# Tuning a nanobody against a phosphopantetheine-binding protein

The target is a phosphopantetheine-binding protein from Xanthomonadaceae, or possibly one domain of it.

Target sequence: MSEDIGTIINSFIANYAGVPAESLADPDVRLDSLNIDSLGVVELLFDIEEKYAVHIDDPLQLKDLTLQELHAMVAELIERKAAEIPPAETIASAVSAGTAPAQV

Starting nanobody: QVKLEESGGGLVQAGGSLRLSCAASGRTFSISLMGWFRQTPGKERELVAAIKISTGNTHYADSVKGRFTISRDNAKSTVYLQMNSLKPEDTAVYYCAALDRETYEKYWGPGTQVTVSS

A model of the two together, with the target as the first chain:
């Protein structure tokens, strides 16, 4: 992640709620206090899923969250996804580390 | 402009099936999302299922997971909701919805009644 997850998610929210990003600076703001309807919440969910390759089970639960809670949930989903996939690089590193030293 | 038209609603016995269709017409090339919402009297409109047009990725409300399937036509102008194992609690007006990714305009169909008798 080269850019702050919260900044990226807030840019999506600003677009769908029709508000300036500055109004989203308070992490305790709730999504249900913004002018974003249920269709906008679903699109927000899809944008997050596409950006981070994660899955969110219930789009309507997003409306009950504060901005900080939403950012934390997405960060956790990203971490959990990374832990679920053994990377080929990890397997290749383990193989390289377990290879007997080249003794001729 | 985009016009949405639902069809396939009606009366069905509990345990039965219905297939809803939503045909989109007009300027549809920038529609990024289509979905189904439902509303019962005295309650807020709730998400049932949605599909991202570009990817085919789907979402479902917990109350319909495993029973309902959203899908789209290869032409991308029509979405379907296959509703299986219907319950009286599924009785509602079902609305098709679409979102334009360029304008952020939201479109709603007029709704179709689904009634599930016990």
């Amino acid at each position: 992640m080269s850019e702050d997850i919260g900044t990226i998610i807030n840019s999506f929210i600003a677009n769908y709620a029709g508000v300036p990003a500055e109004s989203l600076a308070d992490p305790d703001v709730r999504l249900d206090s913004l002018n974003i309807d249920s269709l906008g919440v679903v699109e927000l969910l899809f944008d997050i899923e596409e950006k981070y390759a994660v899955h969110i089970d219930d789009p309507l639960q997003l409306k009950d969250l504060t901005l900080q809670e939403l950012h934390a949930m997405v960060a956790e989903l990203i971490e959990r996804k990374a832990a679920e996939i053994p990377p080929a690089e990890t397997i290749a590193s383990a193989v390289s580390a377990g290879t007997a030293p080249a003794q001729v | 402009q985009v016009k949405l038209e639902e069809s396939g609603g009606g009366l069905v016995q509990a345990g039965g099936s219905l297939r809803l269709s939503c045909a989109a017409s007009g300027r549809t090339f920038s529609i990024s999302l289509m979905g189904w919402f439902r509303q019962t009297p005295g309650k807020e409109r709730e998400l049932v299922a949605a599909i991202k047009i570009s990817t085919g990725n789907t979402h479902y409300a917990d109350s319909v997971k495993g029973r309902f399937t959203i899908s789209r036509d290869n032409a991308k102008s029509t979405v379907y909701l296959q509703m299986n194992s219907l319950k009286p609690e599924d009785t509602a007006v079902y609305y098709c919805a679409a979102l334009d990714r360029e304008t952020y305009e939201k479109y709603w169909g007029p709704g179709t009644q689904v009634t599930v008798s016990s």

The site on the target is largely helical, mixing hydrophobic residues (Y16, L39, V42, F46, L60) with acidic ones (D37, E43, D47, E49, E50). Numbering is sequential along each chain, with no antibody scheme.

Every structure and every change in binding described here is computed, not measured. All substitutions are in the nanobody, and each variant is built on and compared with the best design so far, called the reference.

## L33K/S54R/T58A/K106Q

Q: L33 in CDR1 rests against target L39, V42, E43 and F46, while K106 in CDR3 forms a salt bridge with target D37. S54 and T58 in CDR2 are peripheral. What happens when all four change?

A: The variant is strongly disfavored by the calculation and has no reliable docked structure. Burying a charge at position 33 is a plausible cause, though the other substitutions may contribute.

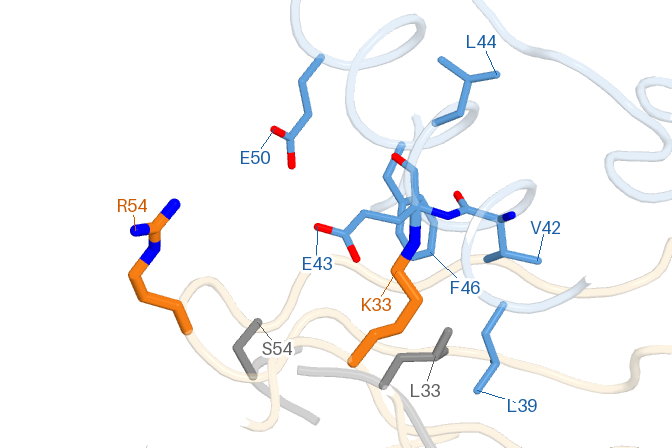
L33K and S54R near target L39, V42, F46 and E50, with old side chains gray, new ones orange and target residues blue. Each close-up shows one of several predicted models, with close polar atoms joined by dashes; only those that persist from model to model count as bonds in the text.

## L99M/Y104S

Q: In CDR3, L99 touches target L39 and E43, and Y104 touches target N15 and Y16. How do methionine and serine compare?

A: Predicted binding is about the same, so the reference stays. M99 keeps leucine's partners, while S104 makes no lasting contact, suggesting that the tyrosine is dispensable here.

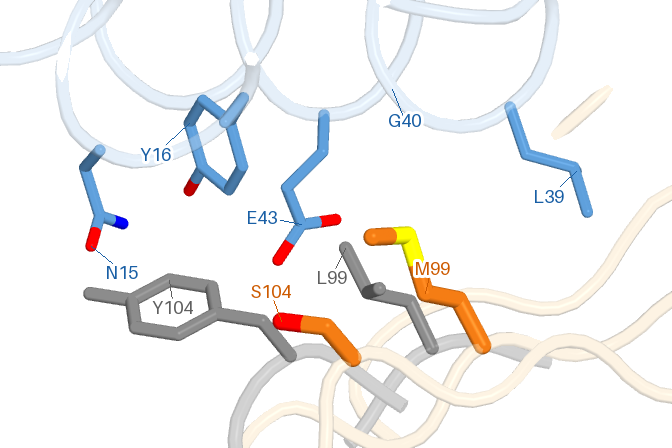
L99M and Y104S with target N15, Y16, L39 and E43.

## S32Y/I51T/A98P/Y104F

Q: S32 hydrogen-bonds to target E43, I51 and A98 graze target F46 and L39, and Y104 lies against target N15 and Y16. What does changing them together do?

A: This is a poorer predicted binder, with an uncertain placement. Proline might distort the base of CDR3, but no single substitution can be blamed.

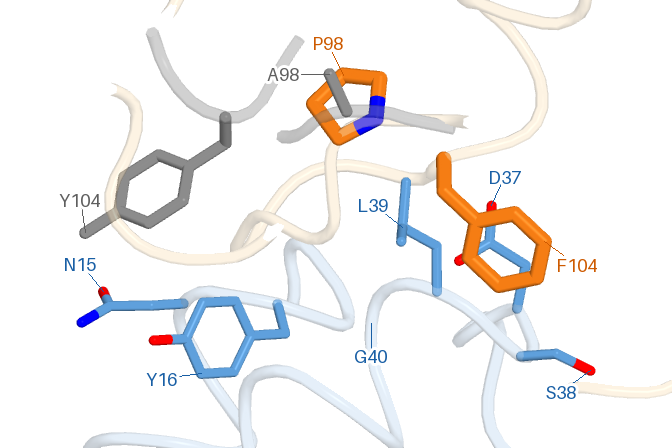
Y104F and A98P, laid onto the earlier pose, with target N15, Y16 and L39.

## H59N/A97M

Q: H59 in CDR2 contacts target L45 and F46 and hydrogen-bonds to E49, while A97 touches target L39. How do asparagine and methionine fare?

A: The calculation disfavors the pair and settles on no dependable pose. Asparagine may offer too little nonpolar surface, or methionine may fit awkwardly.

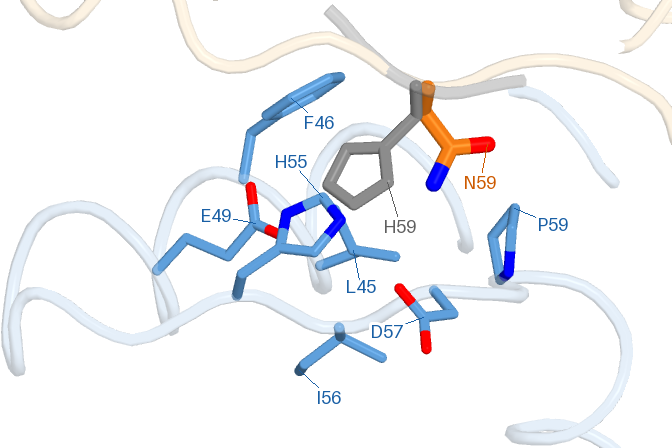
H59N with target L45, F46 and E49.

## K52Y/N57Q

Q: K52 in CDR2 forms salt bridges with target E43, D47 and E50, and N57 brushes target F46. What follows from tyrosine and glutamine?

A: The result is a poorer predicted binder that cannot be placed confidently. The likely cost is losing a positive charge opposite an acidic cluster, although N57Q is not tested alone.

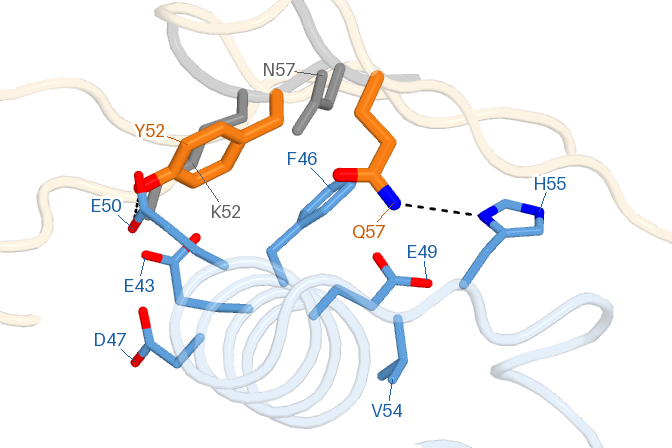
K52Y and N57Q with target E43, F46, D47 and E50.

## L33R/I51T/S54N/N57Q

Q: L33 covers target L39, V42, E43 and F46, while I51, S54 and N57 skim target F46 or E50. What does this more polar set do?

A: It is heavily disfavored by the calculation, and no convincing complex emerges. Suspicion again falls on a long, charged side chain at 33, facing mostly hydrophobic surface.

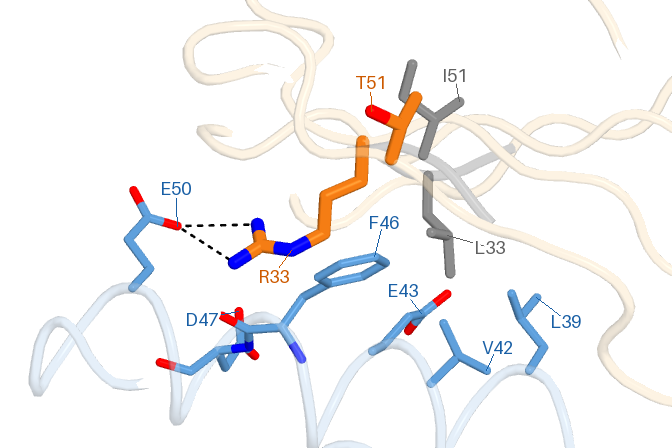
L33R and I51T with target L39, V42, E43 and F46.

## I51Y/T58W

Q: I51 and T58 in CDR2 only graze target F46. Do large aromatics make a difference?

A: The calculation is essentially indifferent, and the reference stands. Neither ring engages F46 any further, so these positions seem poorly placed to reach it. Elsewhere, nanobody R45 gains a backbone hydrogen bond with target S38, and K52 loses its bridge to target E50.

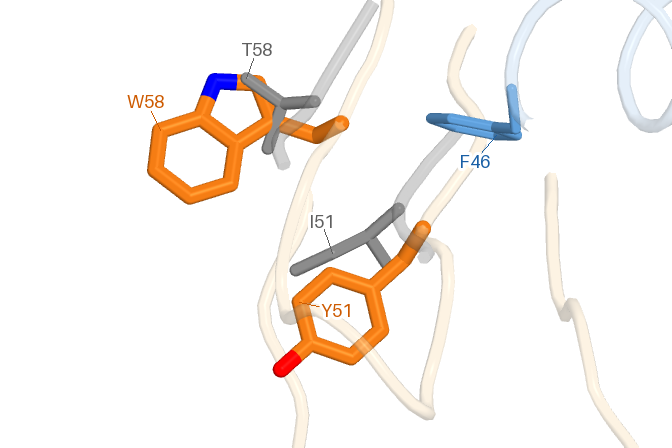
T58W and I51Y with target F46.

## S32E/T58D

Q: S32 hydrogen-bonds to target E43, and T58 sits at the edge of target F46. What happens with an acid at each?

A: Predicted binding hardly moves, and neither is kept. E32 has no steady partner and D58 remains marginal. Nanobody R101 gains a bridge to target D47, perhaps offsetting the one K52 loses with target E43.

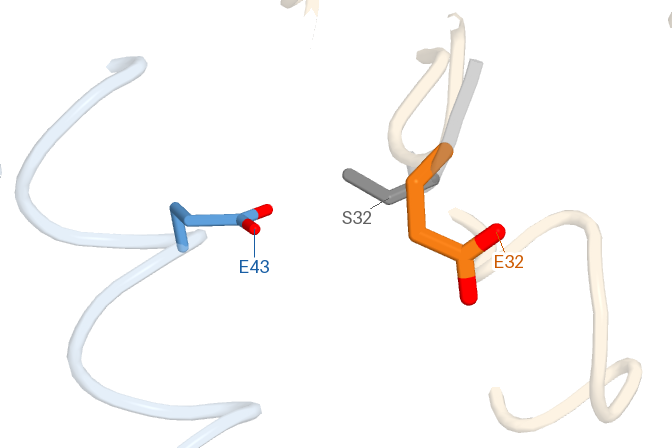
S32E with target E43.

## H59F/A97I

Q: H59 meets target L45, F46 and E49, and A97 meets target L39. How does a more hydrophobic pair compare?

A: It is neither favored nor disfavored, so the reference holds. F59 trades the E49 hydrogen bond for a nonpolar patch of target V42, P59 and L60, and I97 still touches L39. Contacts lost by nanobody L33, F37 and L99 may cancel any gain.

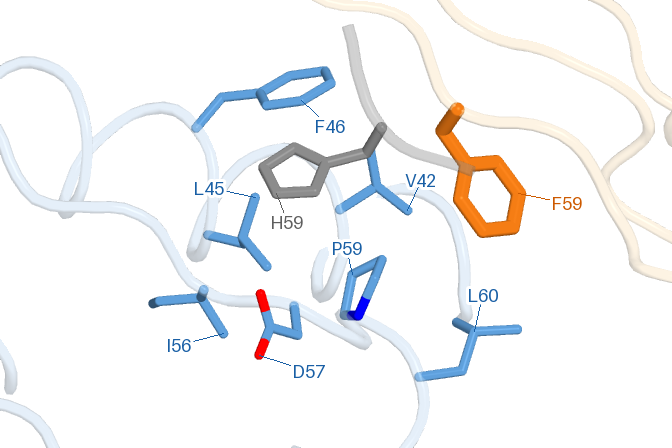
H59F with target V42, F46, P59 and L60.

## T55F/K106Y

Q: T55 in CDR2 brushes target E50, while K106 touches target L39 and bridges to D37. What do aromatics do here?

A: The variant is an equally good predicted binder and is not carried forward. Y106 lies across target D37, L39 and G40 and hydrogen-bonds to the Y16 backbone, while F55 stays peripheral. Nanobody R101 gains bridges to target E43 and D47, but H59 loses its bond to target E49, so the changes may balance.

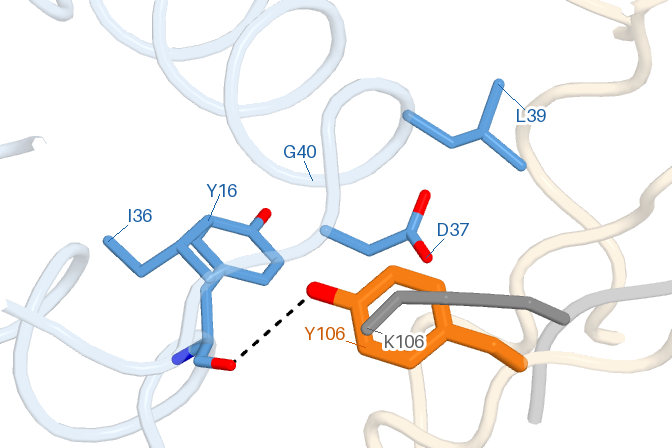
K106Y with target Y16, D37, L39 and G40.

## L33K/A50S

Q: L33 sits against target L39, V42, E43 and F46, and A50 in CDR2 lightly touches target V42 and F46. What comes of lysine and serine?

A: This is a much poorer predicted binder, without a trustworthy pose. Since A50S is a small change, the recurring pattern points to the cost of burying a charge at 33.

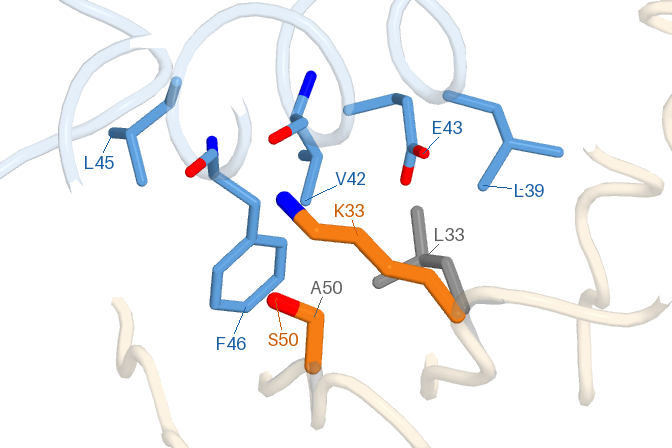
L33K and A50S, laid onto the earlier pose, with target L39, V42, E43 and F46.

## I51M/K106F

Q: I51 grazes target F46, and K106 pairs with target D37. How do methionine and phenylalanine perform?

A: The calculation finds little difference, leaving the reference in place. M51 stays marginal, F106 covers target D37, L39 and G40, and H59 loses its bond to target E49. A ring at 106 can apparently stand in for the salt bridge.

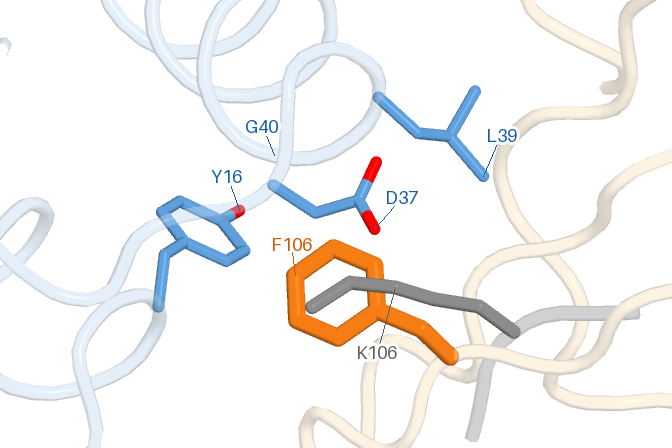
K106F with target D37, L39 and G40.

## K52R/H59K

Q: K52 bridges to target E43, D47 and E50, while H59 touches target L45 and F46 and hydrogen-bonds to E49. What do arginine and lysine bring?

A: The pair is favored by the calculation and becomes the reference. R52 retains the salt bridges. K59 keeps the nonpolar contacts, forms a salt bridge with E49 and hydrogen-bonds to the target's I56 backbone. Better charge matching probably helps, though the credit cannot be divided.

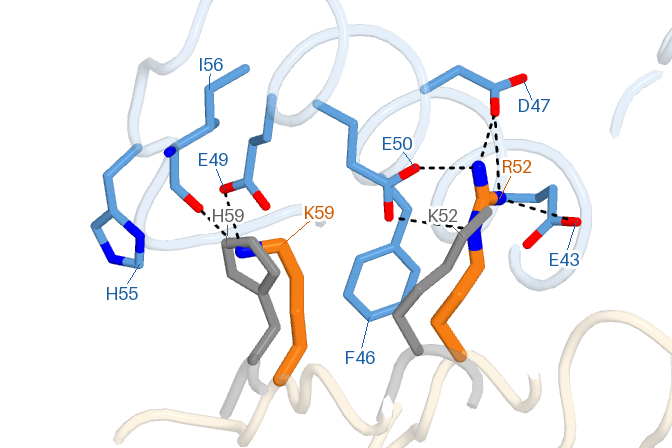
H59K and K52R with target E43, D47, E49, E50 and I56.

## L33A/N57R/K59V/K106Y

Q: L33 and N57 both touch target F46, K59 holds target E49 and the I56 backbone, and K106 pairs with target D37. What is the effect of replacing all four?

A: The variant is a much better predicted binder and is the new reference. R57 takes over E49 and the I56 backbone, while V59 settles against target V42, F46, P59 and L60. A33 touches only target L39 and E43, and Y106 hydrogen-bonds to the target backbone at D37 and G40. Framework K65 also gains a bridge to target D58.

CDR2 now serves both the acidic and the nonpolar patch, a plausible source of the gain, although no substitution is isolated.

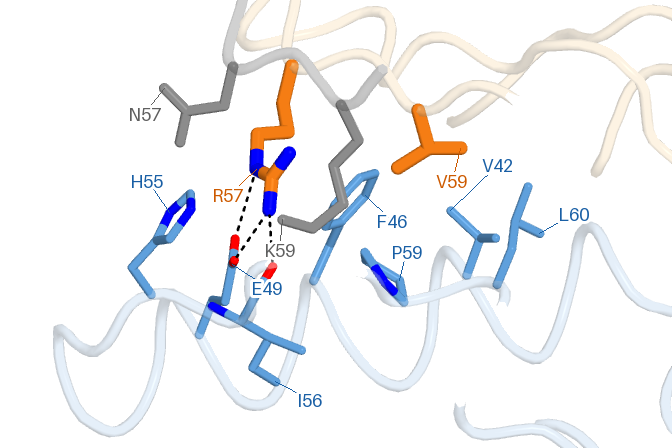
K59V and N57R with target V42, F46, E49, I56, P59 and L60.

## R52E/Y106R

Q: R52 bridges to target E43, D47 and E50, and Y106 lies against target D37 and G40. What if one turns negative and the other positive?

A: The calculation strongly disfavors this variant, and the pose shifts. E52 loses the bridges and sits near the like-charged E50, which probably outweighs R106's new bridge to E43. Y106's backbone bonds disappear too.

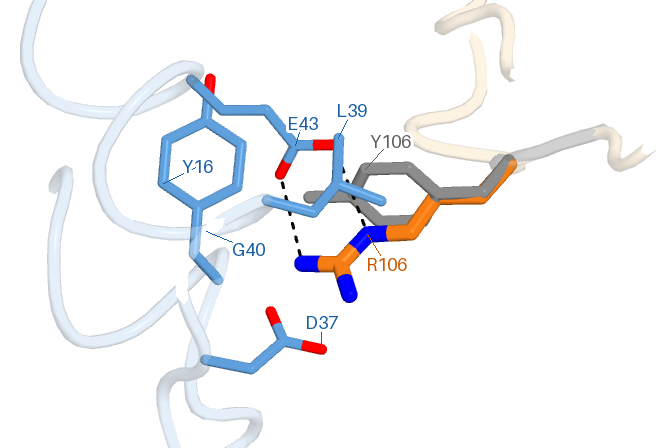
Y106R with target D37, L39, G40 and E43, the old binder laid onto the new pose.

## S32F/T55S

Q: S32 hydrogen-bonds to target E43, and T55 skims target E50. How do phenylalanine and serine fare?

A: They give a better predicted binder, which becomes the reference. Their own contacts do not explain why, as F32 has no stable partner and S55 remains peripheral. The effect may be indirect: in CDR3, R101 gains a bridge to target E43, while Y104 and Y106 gain hydrogen bonds to target N15 and D37.

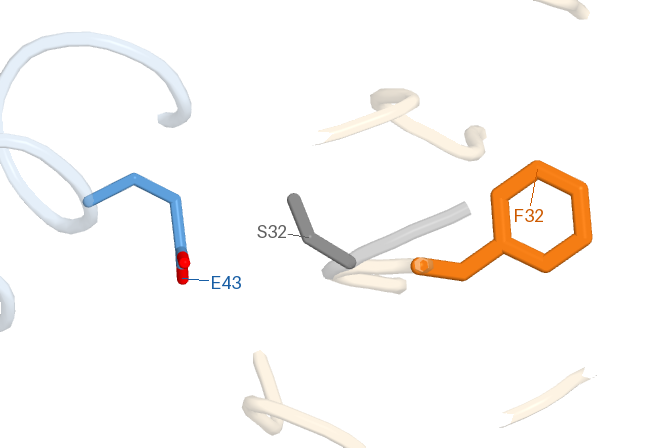
S32F with target E43.

## A50L/Y106P

Q: A50 grazes target L39, while Y106 contacts target D37 and L39 and hydrogen-bonds to D37 and the G40 backbone. What do leucine and proline do?

A: The pair is sharply disfavored by the calculation. L50 reaches target L39 and V42, but P106 retains only a faint touch on L39. Losing the tyrosine's contacts is a likely cost, and L50 may also crowd the interface, since V59 loses contact with target L60.

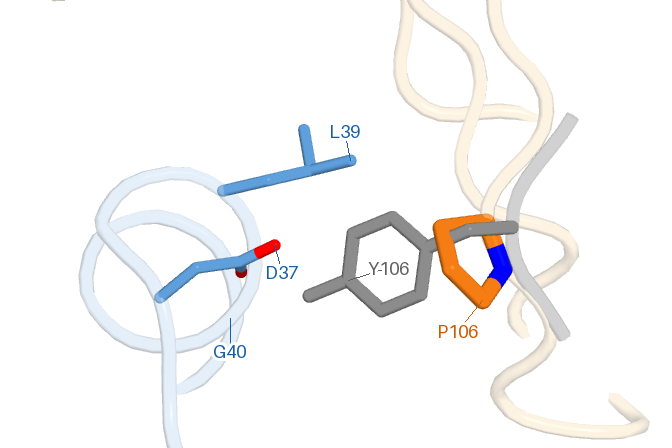
Y106P with target D37, L39 and G40.

## What this target wants

The best design carries S32F/L33A/K52R/T55S/N57R/H59V/K106Y. It is a far better predicted binder than the start, with a confidently modelled interface.

Final nanobody: QVKLEESGGGLVQAGGSLRLSCAASGRTFSIFAMGWFRQTPGKERELVAAIRISSGRTVYADSVKGRFTISRDNAKSTVYLQMNSLKPEDTAVYYCAALDRETYEYYWGPGTQVTVSS

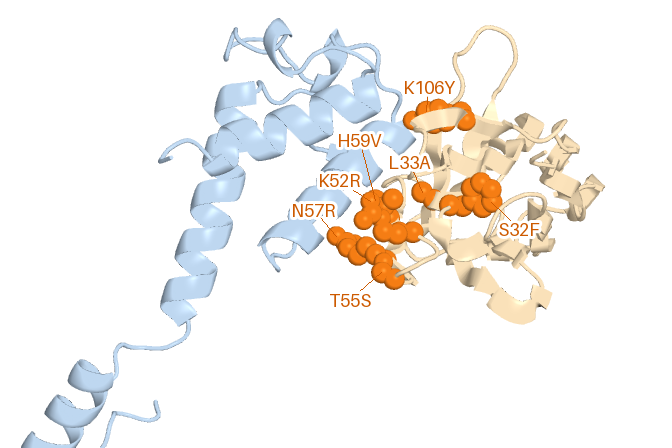
The final complex, with the target pale blue, the binder pale orange and side chains that differ from the start as orange spheres.

The predictions favor positive charge in CDR2 opposite the target's acids: arginine at 52 for E43, D47 and E50, and arginine at 57 for E49 and the I56 backbone. With E49 served, they favor a hydrophobic residue such as valine at 59, against target V42, P59 and L60.

In CDR3, they favor tyrosine at 106 beside target D37, L39 and G40, although it arrives without benefit in one variant and helps only as part of a set. Nanobody L99, R101 and Y104 support this side, while framework F37 and L47 cover target L39 and L60. Position 33 accommodates leucine or alanine.

The calculation disfavors variants with lysine or arginine at 33, no positive charge at 52, or proline at 98 or 106, and finds no gain from extra bulk at 51, 55 or 58. Because substitutions always come in groups, these preferences remain inferences from predicted binding.